Mutating a minibinder against a Pilimelia ricin B lectin domain

The target was a ricin B lectin domain-containing protein from Pilimelia.

Target sequence: MKRMFLAGAATAMAATLLTAAPAQAVGDTGSVRSVATDRCLDSNNDGVAYTHDCNGGGFQQWRRGSGPQGATFVNIATNRCLDSDHQGNLYTLGCSGNRYQQWHVIRTGVGLKVQNVATGRCLDSNYENSAYTLDCNGGNHQNWIF

Starting binder: MVEIAEEVLKDPALTAEERRHGRVIKSMLERDGSEQGRQALERYLEALAPKSEVARRHLEALRAARQ

Predicted starting complex, target first:
Amino acid sequence: MKRMFLAGAATAMAATLLTAAPAQAVGDTGSVRSVATDRCLDSNNDGVAYTHDCNGGGFQQWRRGSGPQGATFVNIATNRCLDSDHQGNLYTLGCSGNRYQQWHVIRTGVGLKVQNVATGRCLDSNYENSAYTLDCNGGNHQNWIF
Amino acid sequence: MVEIAEEVLKDPALTAEERRHGRVIKSMLERDGSEQGRQALERYLEALAPKSEVARRHLEALRAARQ
Repeated sequence: MKRMFLAGAATAMAATLLTAAPAQAVGDTGSVRSVATDRCLDSNNDGVAYTHDCNGGGFQQWRRGSGPQGATFVNIATNRCLDSDHQGNLYTLGCSGNRYQQWHVIRTGVGLKVQNVATGRCLDSNYENSAYTLDCNGGNHQNWIF
Repeated sequence: MVEIAEEVLKDPALTAEERRHGRVIKSMLERDGSEQGRQALERYLEALAPKSEVARRHLEALRAARQ
């Protein structure tokens, strides 16, 4: 009696594809939208970051990837990485792989908290389109959809 | 280059938005002095030069140094 595992199809091809592309690769591309304001994270050619009404454009599109200590966010229009400092300034710079460009993405009951690996501060924004990092809190201004 | 941004940020003629922009440029320069940060600083000084003598003087010095 032969079971006909269709041997070539079932074993090598599927397993190698899954292992070659780790399941927790987070390379999705899309907007990063504030739960509190319903506006989208945006950055310009000068590297200034802020929020604006969501428009679907490349300046509001972010490719999420993985670094050694956390997620990365690359602006599609500029190819630069989301970065923040100890003073809470938020901007994009050429991608360097350092801890200031890596983020812990933490699921909450409301959305996703985005915490800078180097500073421990959380991505935050307000109704005046300012974006920055701030001491992490439980507020909806620090909850994001992406 | 960080020192230029710091000096300009002391100018009382700047609006709140101009100060926020200058703080971002300072942060970018502190990270790595990248060409992106240098070009952003130069454009920032150009925009402020009509109303800030500090910005105008630094713009002239920056341009002279690139000769």

All structures and outcomes here were computed rather than measured, so read every effect on binding as a prediction.

Round 1 tried M28Q/R31H/Q36N. Binder M28 rested on target Y91 and L93. Binder R31 formed a salt bridge with target D83, hydrogen-bonded to Y91 and touched D85 and Y100, while binder Q36 met target R80, L93 and the T92 backbone. Following these mutations, the binder was predicted to bind more weakly. No reliable pose emerged. Histidine is shorter than arginine and mostly neutral, so losing the salt bridge may have contributed, though the three effects could not be separated.

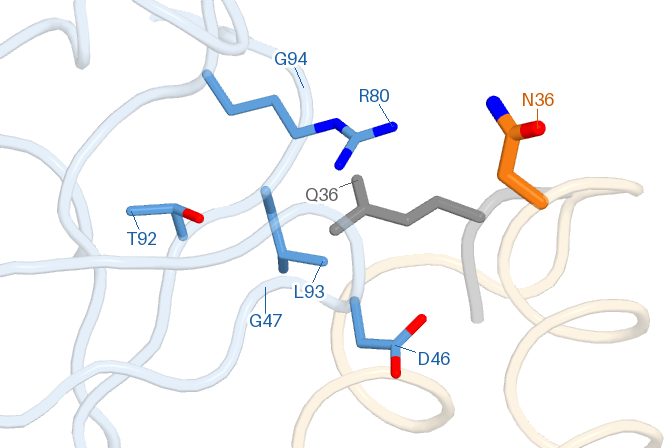
Q36N laid onto the earlier pose, with the old side chain gray, the new one orange and target residues, including R80, T92 and L93, blue. Each close-up shows one of several predicted models, with close polar atoms joined by dashes; only those that persist from model to model count as bonds in the text.

Round 2 applied M28F/Q36A to the starting design, replacing the methionine on target Y91 and L93 and the glutamine beside target R80 and T92. The computed call was weakened binding, and the binder's placement was uncertain. A rigid ring may have fitted less well than flexible methionine, or the glutamine's hydrogen bond may have been missed.

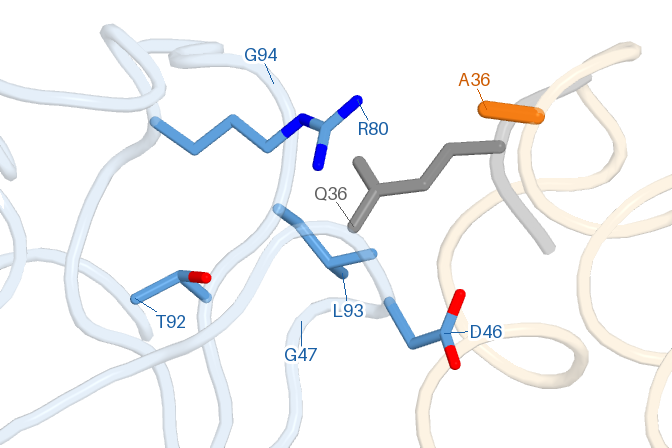
Q36A overlaid on the earlier pose, near target R80, T92 and L93.

Round 3 tried H21K/S27V. Binder H21 lay against target V48, and binder S27 hydrogen-bonded to target D85 and N89 while touching Y91. This pair tended to improve predicted binding, and it became the best design so far. Binder K21 only grazed target V48, and binder V27 sat on target Y91. Elsewhere, binder V24, M28 and Q36 lost their packing against target V48, Y91 and L93, respectively. A nonpolar valine may have suited the tyrosine ring better than serine, but neither mutation was tested alone.

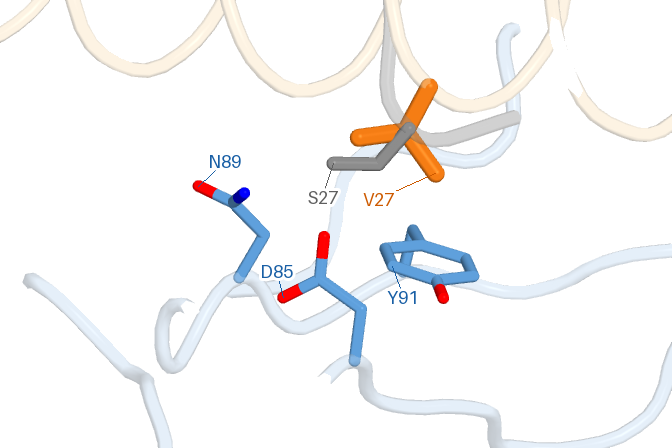
S27V beside target D85, N89 and Y91.

Round 4 added D32W/Q36E/A40H to that design. Binder D32 brushed target L93, binder Q36 leaned on target R80, and binder A40 sat against target D46. The predicted verdict was a large loss. There was no dependable pose to inspect, but two much larger side chains could have crowded the interface, outweighing any attraction between the new glutamate and target R80.

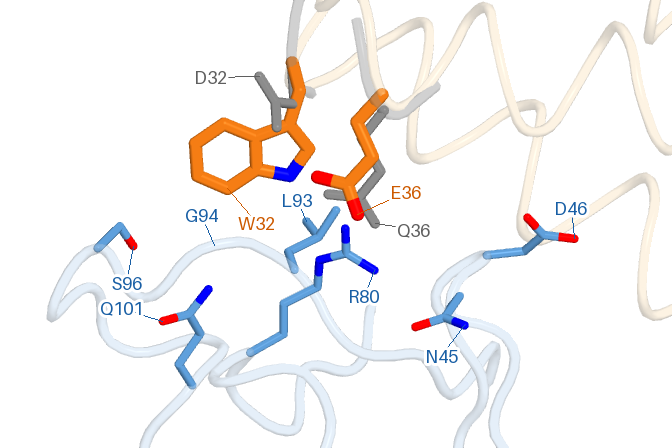
Q36E and D32W overlaid on the earlier pose, near target D46, R80 and L93.

Round 5 was R23K/Q36D. Binder R23 just reached target N89, and binder Q36 lay against target R80. The variant looked like a worse binder in the model than the best design so far. Its contacts could not be assigned, leaving the cause unclear, but an acid near target R80 had again come with no net benefit.

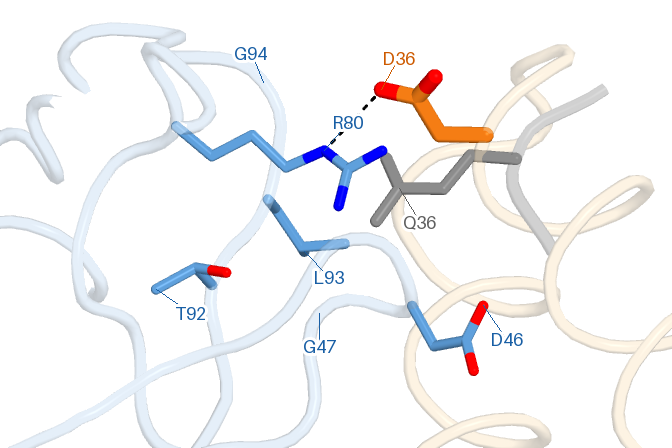
Q36D near target D46, R80, T92 and L93.

Round 6 tested R43L, replacing the arginine in the binder's third helix that formed a salt bridge with target D46. What this did to predicted binding was reduce it. The pose was uncertain, but leucine cannot pair with a carboxylate, so the missing charge was a likely cause.

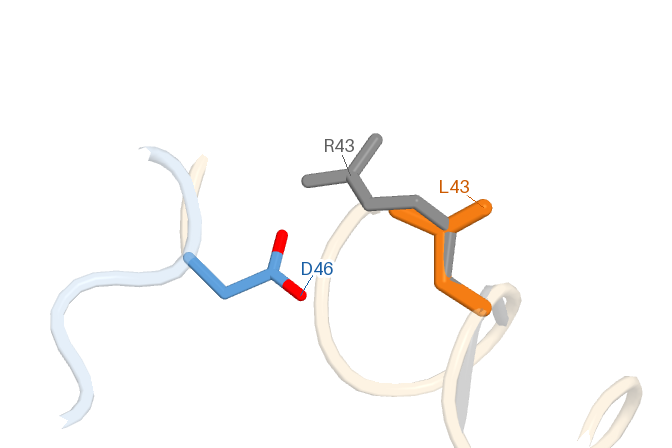
R43L overlaid on the earlier pose, beside target D46.

Round 7 tried D32N/Q36P, at the binder positions that skimmed target L93 and leaned on target R80. After these mutations, the binder was expected to bind far more weakly, and it could not be placed reliably. Proline lacks the backbone amide hydrogen that a helix uses and may have disturbed the third helix, though the asparagine could also have contributed.

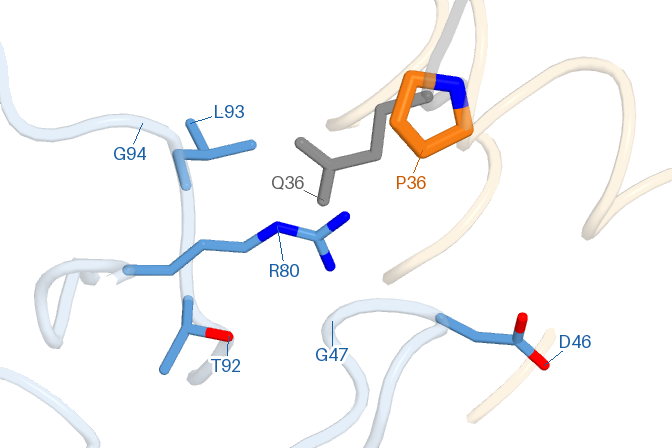
Q36P near target R80, T92 and L93.

Round 8 used R43Y to replace the binder's partner for target D46. The modelled call was weaker binding than the best design so far, without a trustworthy pose. Tyrosine can donate a hydrogen bond but is uncharged. Together with the leucine result, this suggested that neither bulk nor a hydroxyl could stand in for the salt bridge.

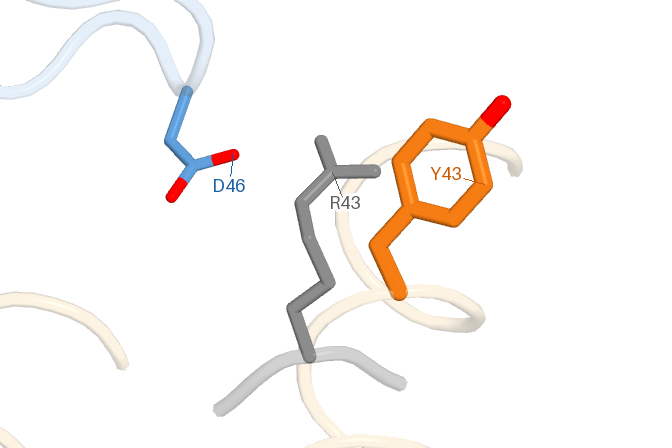
R43Y beside target D46.

Round 9 tested R31I. From the second helix, binder R31 paired with target D83, hydrogen-bonded to target Y91 and lay against target Y100. Isoleucine here tended to worsen computed binding. No clear pose resulted, but a short, branched hydrocarbon can make neither polar interaction, which probably explained the loss.

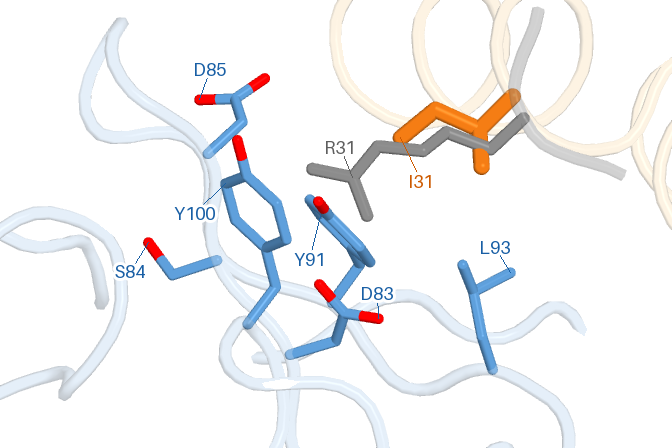
R31I among target D83, D85, Y91 and Y100.

Round 10 tried V24Q, where the binder's valine rested on target Y91. The verdict was a predicted loss, with the new contacts unresolved. Glutamine is longer and more polar than valine, and may have been hard to accommodate so close to the ring.

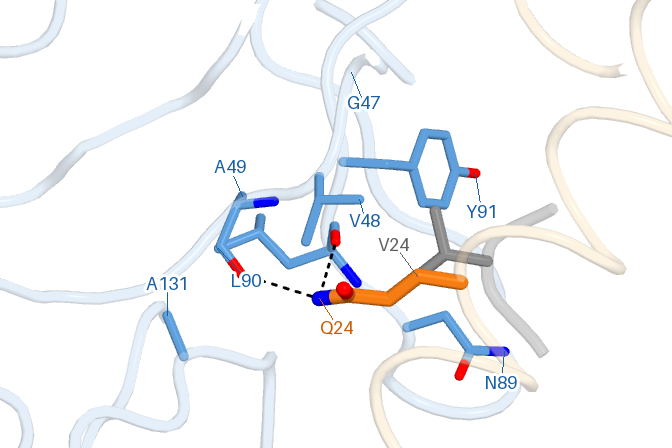
V24Q near target V48, N89, L90 and Y91.

Round 11 combined V24N/R31S/R43H. Binder V24 touched target Y91, binder R31 engaged target D83, Y91 and Y100, and binder R43 paired with target D46. In the prediction, this variant looked like a far worse binder than the best design so far. It had no convincing pose. Removing both salt-bridging arginines while placing a polar group by the tyrosine plausibly compounded the damage.

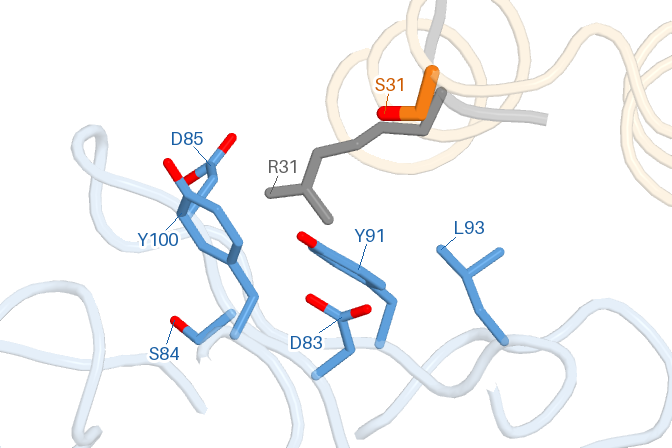
R31S overlaid on the earlier pose, near target D83, Y91 and Y100.

Round 12 tested D32Y alone, where the binder's aspartate made only glancing contact with target L93. What the tyrosine did to modelled binding was reduce it sharply. The pose was unreliable, and so slight an original contact did not explain so large a drop. One possibility was that this end of the second helix had little room for a ring, which would also fit the tryptophan variant.

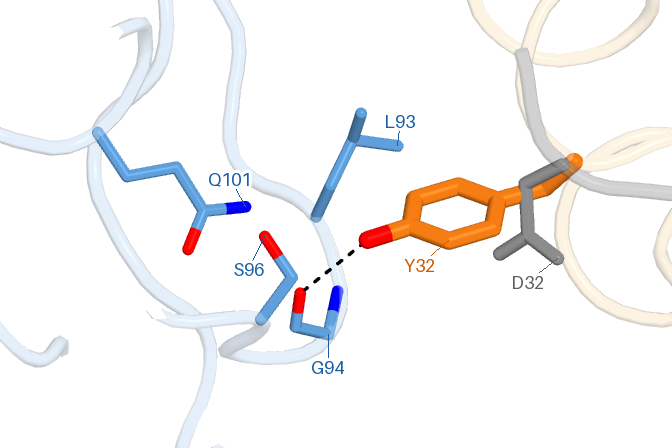
D32Y near target L93, G94, S96 and Q101.

Round 13 tried R31K, again changing the arginine that met target D83, Y91 and Y100. Following R31K, the binder was predicted to bind about as strongly as before, and arginine was retained. The lysine kept the salt bridge to target D83 and the hydrogen bond to Y91, while lying against target L93 instead of Y100. A long side chain with a positive tip therefore seemed to be what mattered.

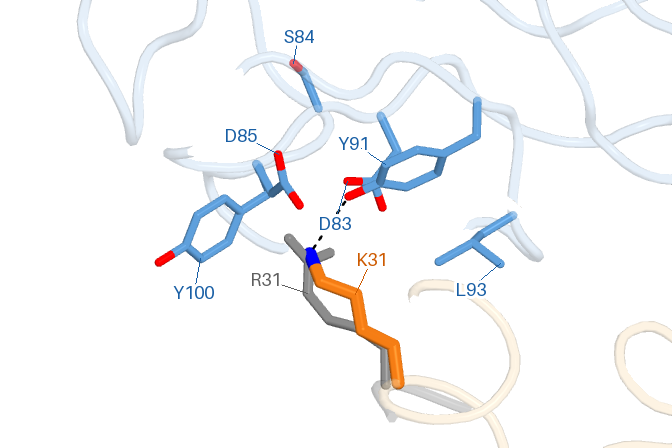
R31K among target D83, Y91, L93 and Y100.

Round 14 was R31N/D32V, changing the binder's partner for target D83 and Y91 along with the neighbor that brushed target L93. The computed call was weakened binding, with no settled placement. Asparagine is short and neutral, so the result fitted a need for reach and charge at binder position 31, although the valine's share was unknown.

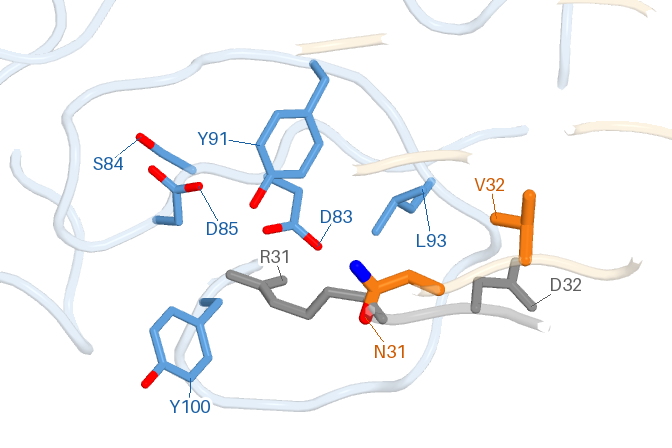
R31N and D32V near target D83, Y91, L93 and Y100.

Round 15 tried K21R/M28F/A40L. Binder K21 grazed target V48, binder M28 rested on target L93, and binder A40 sat against target D46. This combination worsened predicted binding greatly and left the pose in doubt. All three side chains grew, so crowding was plausible. Phenylalanine at binder position 28 and a larger residue at 40 had each appeared in an earlier losing variant, but never alone.

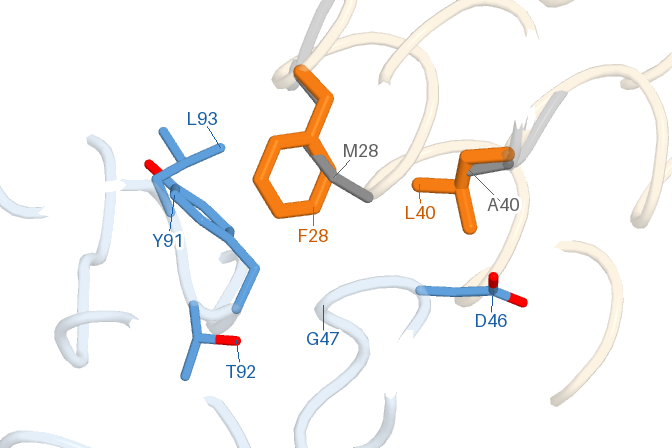
M28F and A40L overlaid on the earlier pose, near target D46, G47, Y91 and L93.

Round 16 tried E17K/V24A/D32G. Binder E17 had no consistent target contact, binder V24 rested on target Y91, and binder D32 skimmed target L93. The predicted verdict was a large gain, and all three mutations were carried forward. Binder K17 hydrogen-bonded to the backbone of target E128, binder A24 lightly touched target N89, L90 and Y91, and binder G32 still skimmed target L93. Binder R20, V27 and M28 also gained packing against target Y132, N89 and V48, respectively. The smaller residues may have let the second helix settle closer while the lysine anchored its far end, but no single mutation could be credited.

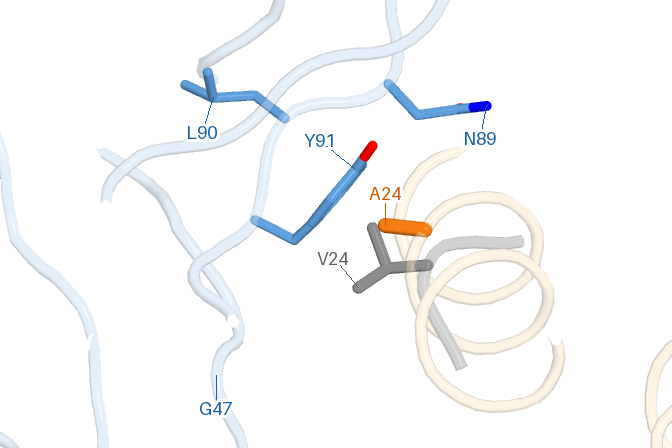
V24A near target G47, N89, L90 and Y91.

Round 17 added G37F, at a glycine in the binder's third helix that had no lasting contact with the target. The variant looked like a better binder in the model than the best design so far, and was kept. The new ring nestled against target D46, R80 and L93. Binder Q36 gave up its contact with target R80 and its hydrogen bond to the T92 backbone, and binder M28 left target V48. The phenylalanine probably covered enough of the leucine and the charged residues' carbon stems to outweigh those losses.

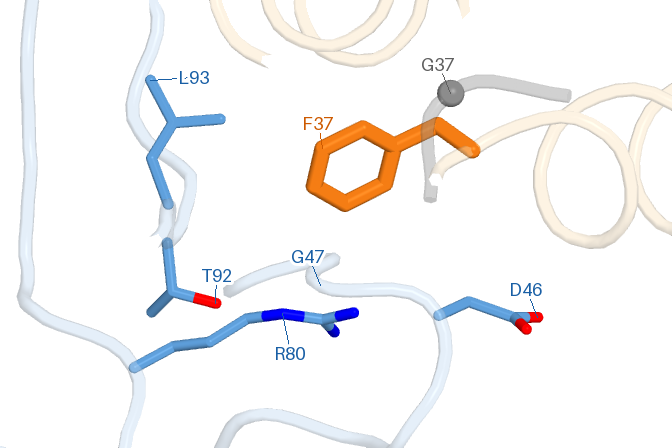
G37F among target D46, R80, T92 and L93.

The best design overall carried E17K/H21K/V24A/S27V/D32G/G37F. It was predicted to bind far better than the start, with a confidently modelled interface.

Final binder: MVEIAEEVLKDPALTAKERRKGRAIKVMLERGGSEQFRQALERYLEALAPKSEVARRHLEALRAARQ

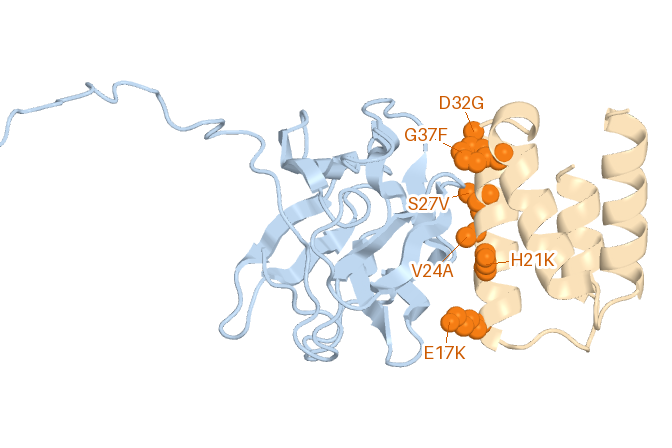
The final complex, with the target pale blue, the binder pale orange and side chains that differ from the start as orange spheres.

The predictions favored a nonpolar center over target Y91 and L93, supplied by binder A24, V27, M28 and F37. Of these, only the aromatic ring at position 37 was shown to help on its own. Around that center they favored long, positive side chains: arginine or lysine at binder position 31 for target D83 and Y91, and arginine at binder position 43 for target D46. Binder K17, R20 and K21 extended the final interface to the target's E128 backbone, S130 and Y132, and V48, respectively.

The predictions disfavored neutral replacements at either salt bridge, glutamine at binder position 24 and tyrosine at 32. They leaned toward small residues at binder positions 24, 32 and 40, and methionine over phenylalanine at 28, though much of that evidence came from combined mutations. Every variant that replaced binder Q36 fared worse, but none changed it alone, and its contacts proved dispensable once F37 lay against the same patch of the target.